# Nanobody design review: a Burkholderia ubonensis I78 family protein

The target is a peptidase inhibitor I78 family protein from Burkholderia ubonensis.

Target sequence: MLKFLTPLILAAASTLAHAQPTEAAALPTLDQCTSFSQTLLNAPYGDDIAAKAKEHKLTVRVVSRDKQRFPVTMDYRTDRVNLHIKDGRVDKALCG

Starting nanobody, numbered sequentially along the chain: QVQLVESGGGLVQPGGSLRLSCAASGFTIDLYWMIWVRQAPGKGPEWIAYIWDDIPGPRDDSTKGRFTISRDNAKNTLYLQMTSLKPEDTALYYCARGAGPGIRYDYRGPGTQVTVSS

Backbone model:
Amino acid sequence: MLKFLTPLILAAASTLAHAQPTEAAALPTLDQCTSFSQTLLNAPYGDDIAAKAKEHKLTVRVVSRDKQRFPVTMDYRTDRVNLHIKDGRVDKALCG
Amino acid sequence: QVQLVESGGGLVQPGGSLRLSCAASGFTIDLYWMIWVRQAPGKGPEWIAYIWDDIPGPRDDSTKGRFTISRDNAKNTLYLQMTSLKPEDTALYYCARGAGPGIRYDYRGPGTQVTVSS
Repeated sequence: MLKFLTPLILAAASTLAHAQPTEAAALPTLDQCTSFSQTLLNAPYGDDIAAKAKEHKLTVRVVSRDKQRFPVTMDYRTDRVNLHIKDGRVDKALCG
Repeated sequence: QVQLVESGGGLVQPGGSLRLSCAASGFTIDLYWMIWVRQAPGKGPEWIAYIWDDIPGPRDDSTKGRFTISRDNAKNTLYLQMTSLKPEDTALYYCARGAGPGIRYDYRGPGTQVTVSS
């Protein structure tokens, strides 16, 4: 039973902040991509998913739709989310 | 804390079979590229099999048809089925979580020894 309750270390209220760092400072790590990918589960598939991913410097590709699996390249990427779509919704998402 | 622990190695005669297991904890293996690597004494590491999204990748020519990678997502465990074993398959076998092209990984297990000898 895993519980993550970690809120209170936010420093100073400074304010903020509009967006968090958007710079070219870093490409997403594999863990960041994986965490983001899991937020997509059960979401309706549509144009907004690619836009959300782009805000995190990630790309998306669809690797299956319903019972059809598309060929994929064997180039491993830490910044690409691969989507399995079932009945118009994200059924599985993983990075690579 | 990501952890990978291999088992199933041992001494086997030429022509024999072994099934290696790699139990993963701290992450879900079906979300990652998973790799089997072997290293014989005095040699560099050799990438022998990988699986991503339940699709095994191409194998190298020397193990083609003899080694099969698979996984059981409910047990969070990766497998390597080895058949028709030869003395040149003697090596330390370890699993790793892929982190880039080739034999790049961010975590590996300590390995399990496979020795093929009469």

All structures and binding effects here are computed estimates that no experiment has tested.

## CDR2 position 53 and the target's basic patch

The D53S variant's affinity probably sinks far below that of the starting design. The binder's Asp53 forms salt bridges with target Arg69 and Lys92, hydrogen-bonds to His84, and rests against His84 and Leu94. The serine variant has no reliable modeled pose, but a short, neutral side chain cannot supply those salt bridges.

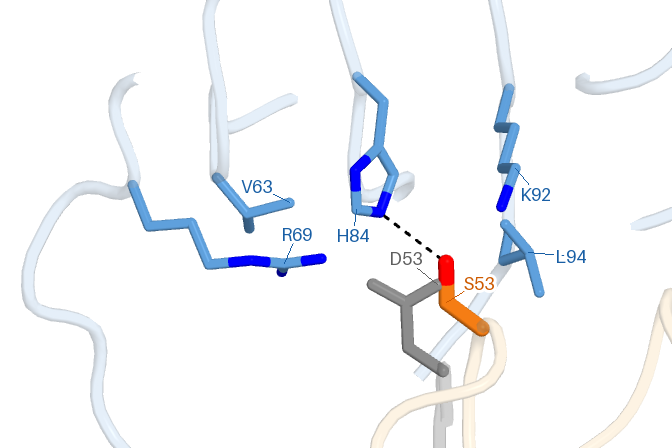
D53S near target Arg69, His84 and Lys92, with the old side chain gray, the new one orange and target residues blue. Each close-up shows one of several predicted models, with close polar atoms joined by dashes; the text goes by what most predictions agree on, which may be fewer bonds.

The complex bearing W33V+D53W is likely looser than the starting one. Valine shrinks the CDR1 side chain that lies against target Tyr76, while tryptophan replaces the acid at the basic patch. Their new contacts are uncertain, and the two effects cannot be separated.

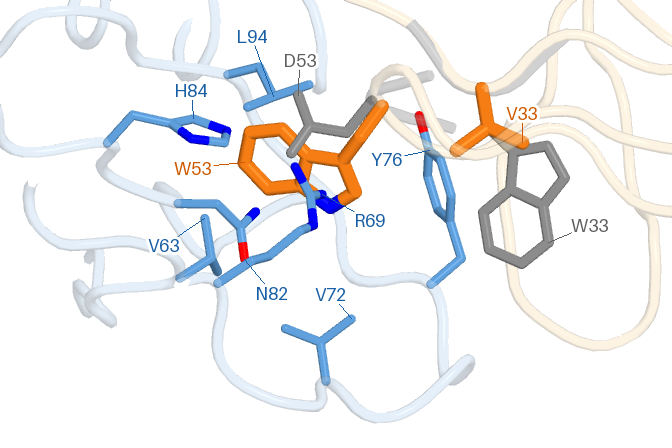
W33V+D53W laid onto the earlier design's pose, near target Arg69, Tyr76, His84 and Leu94.

For D53M, predicted affinity is far lower than at the start. Methionine could in principle cover target Leu94, yet the model finds no convincing way to seat this variant. Hydrophobic surface appears to be a poor trade for aspartate's charge and hydrogen bond.

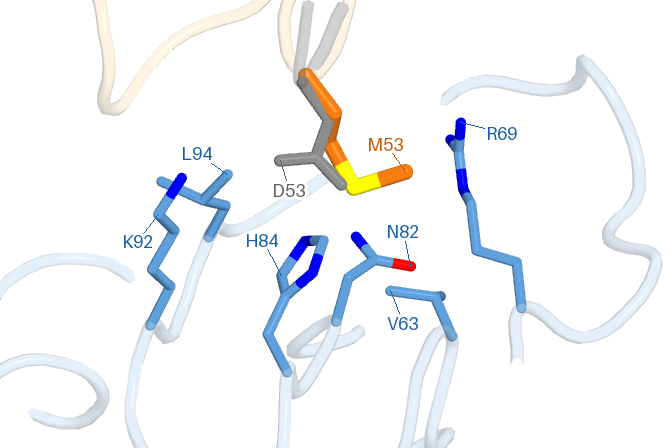
D53M beside target Arg69, His84, Lys92 and Leu94.

What D53Y does to this binder is sharply lower its predicted affinity. Tyrosine can hydrogen-bond, but it brings a bulky, neutral ring to where a small acid meets target Arg69 and Lys92. With the pose unresolved, both size and lost charge are plausible causes.

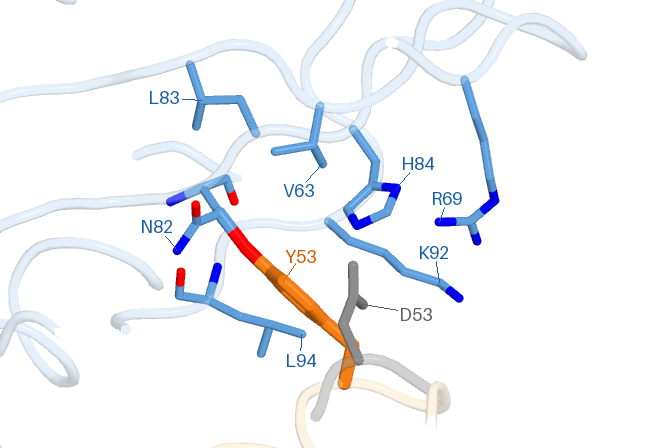
D53Y among target Arg69, Asn82, His84, Lys92 and Leu94.

## CDR2 position 52 and the target's C-terminus

Seemingly, the W52M variant's modeled affinity is far below that of the starting design. The binder's Trp52 lies against target Asn82, Leu94 and Gly96 and hydrogen-bonds to the backbone of Cys95. Methionine yields no dependable pose, perhaps because it has neither a flat ring nor a side-chain hydrogen-bond donor.

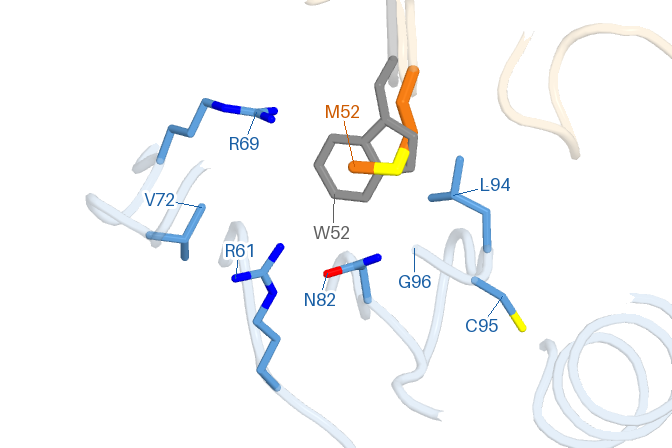
W52M with target Asn82, Leu94, Cys95 and Gly96.

The computed verdict on W52Y+I55L is reduced binding. Tyrosine keeps a ring and a donor at position 52, while leucine moves the branch point of the binder's Ile55, which leans on target Arg69. Both changes are conservative, and without a trustworthy pose the contacts do not explain the loss or assign it to either.

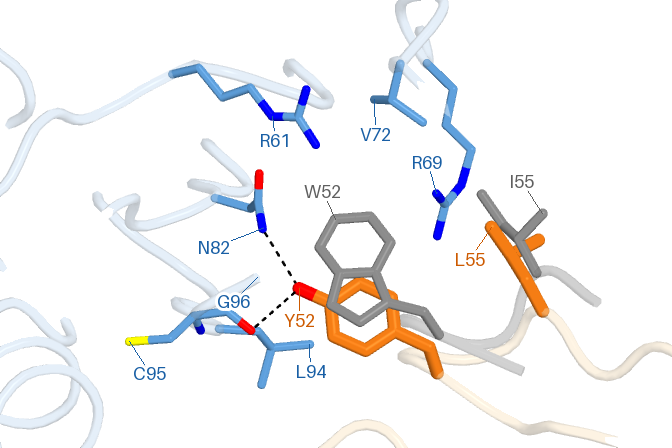
W52Y+I55L near target Arg69, Asn82, Leu94 and Cys95.

The W52Y+D53T variant's affinity probably falls far below that of the start, still the best design so far. Alongside the ring change, threonine removes the charge that pairs with target Arg69 and Lys92. That is a plausible cause, although the placement is uncertain and this pair isolates neither mutation.

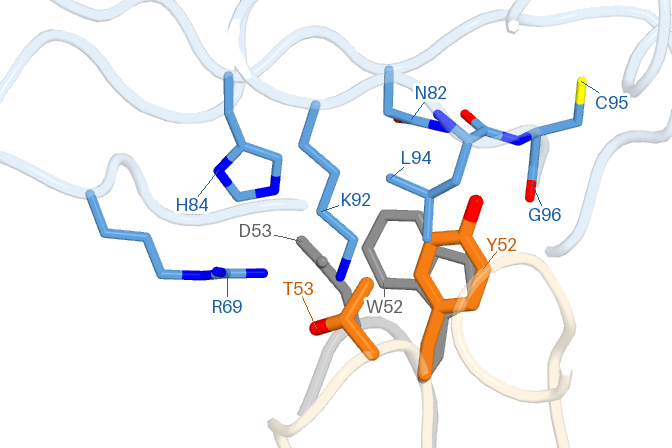
W52Y+D53T laid onto the earlier design's pose, near target Arg69, Asn82, Lys92 and Cys95.

## CDR1 and CDR2 across the target's helices, strands and loops

With Y32M, the complex is likely much looser than the starting one. The binder's Tyr32, in CDR1, sits against target Leu30 and Thr34 and hydrogen-bonds to Asp31, all helical residues. The variant cannot be placed reliably, suggesting that this surface needs the ring, its hydroxyl or both.

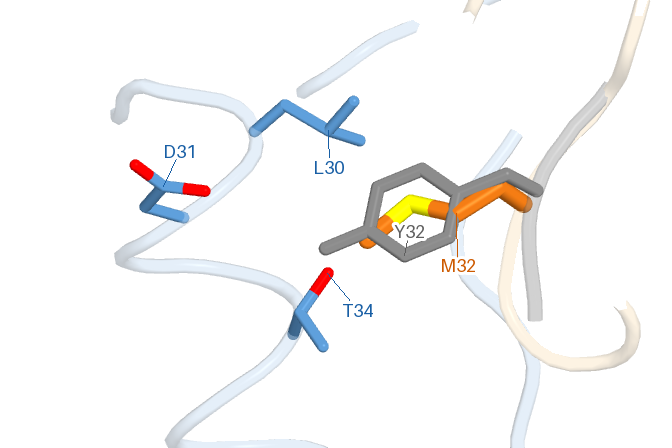
Y32M beside target Leu30, Asp31 and Thr34.

For D53T alone, predicted affinity is far lower than at the start, with no clear binding mode. Threonine is close to aspartate in size, so the missing charge opposite target Arg69 and Lys92 is a likelier explanation than bulk. This mutation could by itself account for the W52Y+D53T result.

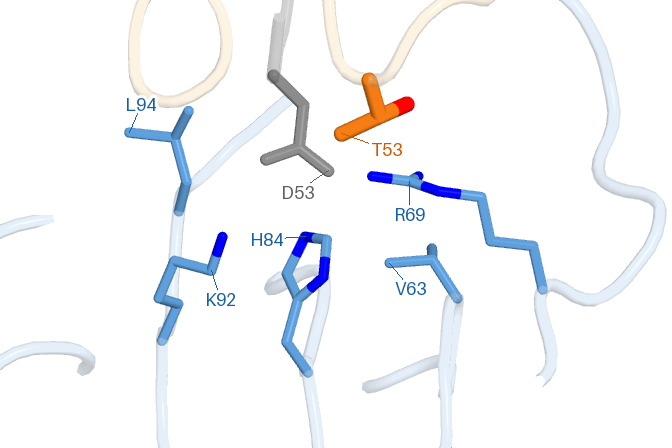
D53T near target Arg69, His84, Lys92 and Leu94.

The effect of D53N+I55F is a steep drop in predicted affinity. Asparagine keeps aspartate's shape without its charge, and phenylalanine enlarges the side chain beside target Arg69. The result fits a need for an acid at position 53, but the pose is undetermined and phenylalanine may contribute.

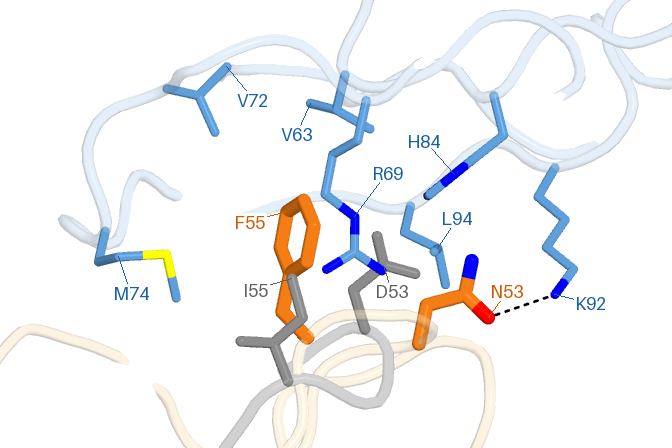
D53N+I55F with target Arg69, Met74, His84 and Lys92.

The Y50I variant's modeled affinity appears lower than that of the starting design. The binder's Tyr50, in CDR2, touches Met74 in a target loop, and aromatic rings often pair well with methionine. The shorter isoleucine may not reach, though its contacts cannot be established.

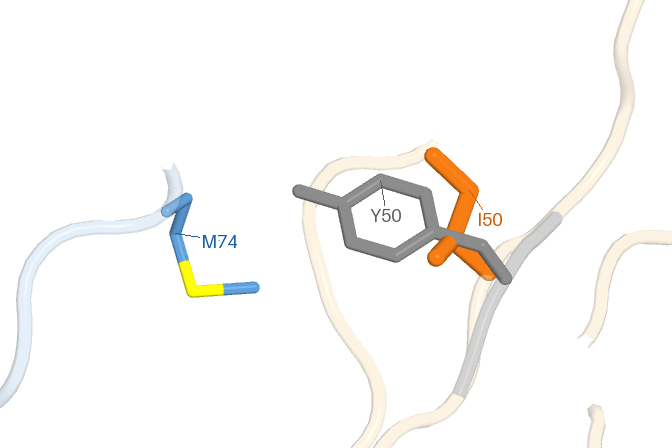
Y50I laid onto the earlier design's pose, beside target Met74.

The predicted verdict on L31D is greatly reduced binding. The binder's Leu31, in CDR1, nestles against target Thr34 and Gln38. Aspartate gives no settled pose, possibly because burying a charge against these neutral helical residues is costly.

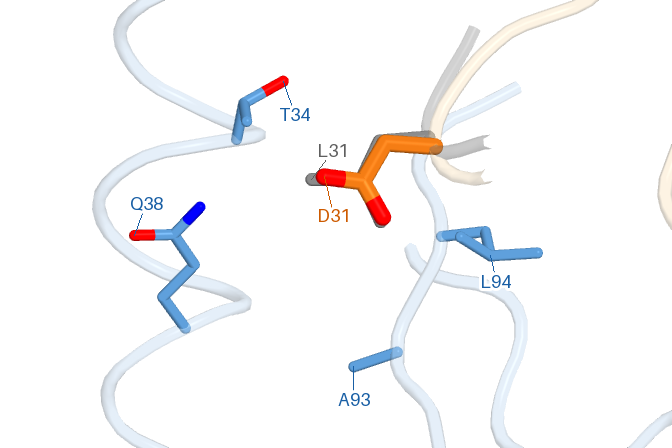
L31D near target Thr34, Gln38, Ala93 and Leu94.

## CDR1 and CDR3 around target Tyr76

The W33L variant's affinity probably rises far above that of the start, making it the best design so far. Leucine contacts target Tyr76 as tryptophan does, while the binder's Gly98 loses its backbone hydrogen bond to that residue. A smaller hydrophobic side chain may let the target loop settle more comfortably, but the contacts alone do not explain the gain. The earlier valine, paired with D53W, is no clean test of that idea.

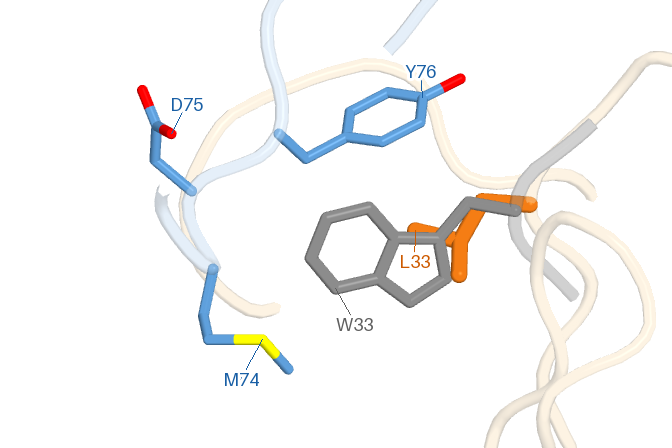
W33L with target Met74, Asp75 and Tyr76.

With A99V added, the complex is likely about as tight as with W33L alone. At this CDR3 position, alanine and valine both only graze target Leu30, Tyr76 and Thr78, so the extra methyl groups seem to add little. Ala99 stays.

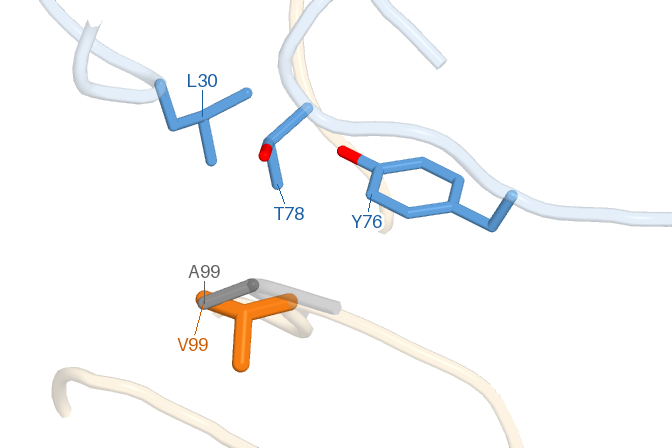
A99V near target Leu30, Tyr76 and Thr78.

## CDR2 between the target's strands and loops

For T28N+W52Y, predicted affinity is higher than with W33L alone, and both mutations are carried forward. Binder position 28, in CDR1, makes no lasting target contact before or after. Tyr52 retains tryptophan's contacts with target Tyr76, Leu94 and Gly96 and its hydrogen bond to the Cys95 backbone. It also rests against Cys95, and hydrogen-bonds to Asn82 where tryptophan only touches it.

Those contacts make tyrosine the likelier contributor, though no variant isolates it. Its earlier appearances involve different partner mutations and Trp33, so context may matter.

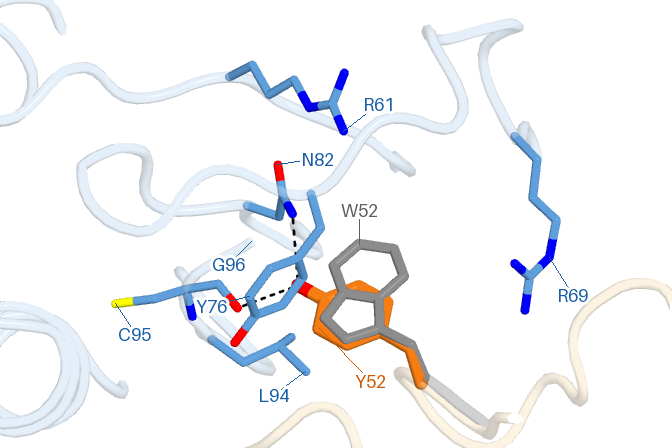
W52Y among target Tyr76, Asn82, Leu94, Cys95 and Gly96.

Adding I55W raises predicted affinity over the best design so far, and the mutation is kept. In this background the binder's Ile55 only brushes target Arg69, whereas Trp55 lies against the loop residues Met74 and Asp75. The binder's Asp54 also switches its salt bridge from target Lys92 to Arg69. The gain may come from the broad ring covering the loop, the rearranged charges or both.

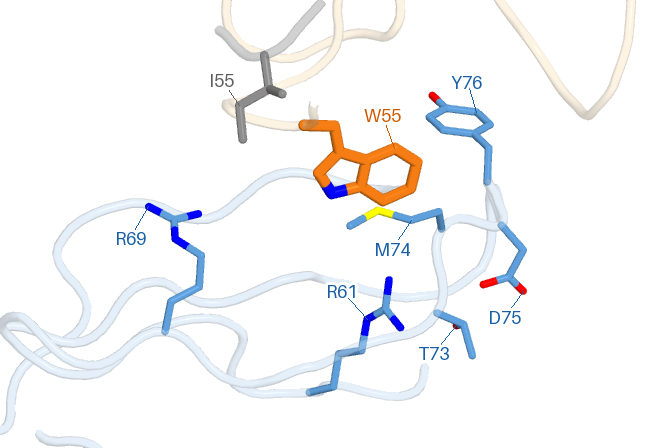
I55W near target Arg69, Met74 and Asp75.

## The whole interface

The best design overall carries T28N+W33L+W52Y+I55W. It is predicted to bind far better than the start, and its interface is modeled with confidence.

Final sequence: QVQLVESGGGLVQPGGSLRLSCAASGFNIDLYLMIWVRQAPGKGPEWIAYIYDDWPGPRDDSTKGRFTISRDNAKNTLYLQMTSLKPEDTALYYCARGAGPGIRYDYRGPGTQVTVSS

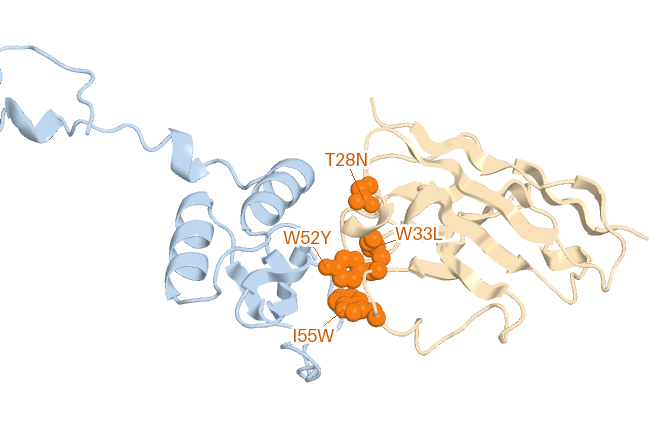
The final complex, with the target pale blue, the binder pale orange and the side chains that differ from the start as orange spheres.

The predictions favor an acidic binder surface opposite the target's basic patch. In the final model, binder Asp53 engages target His84, Lys92 and Leu94, while binder Asp30 and Asp54 pair with target Lys92 and Arg69, respectively. Position 52 suits an aromatic hydrogen-bond donor, with tyrosine reaching both target Asn82 and the Cys95 backbone.

Along the target loop from Met74 to Tyr76, the models prefer a medium-sized leucine at binder position 33 and a broad tryptophan at 55. Against the helical surface they favor keeping binder Leu31 and Tyr32, with binder Arg97 forming a salt bridge to target Asp31.

The predictions argue against a neutral residue at binder position 53, methionine in place of the rings at 32 or 52, aspartate at 31 and, at least in the starting background, isoleucine at 50.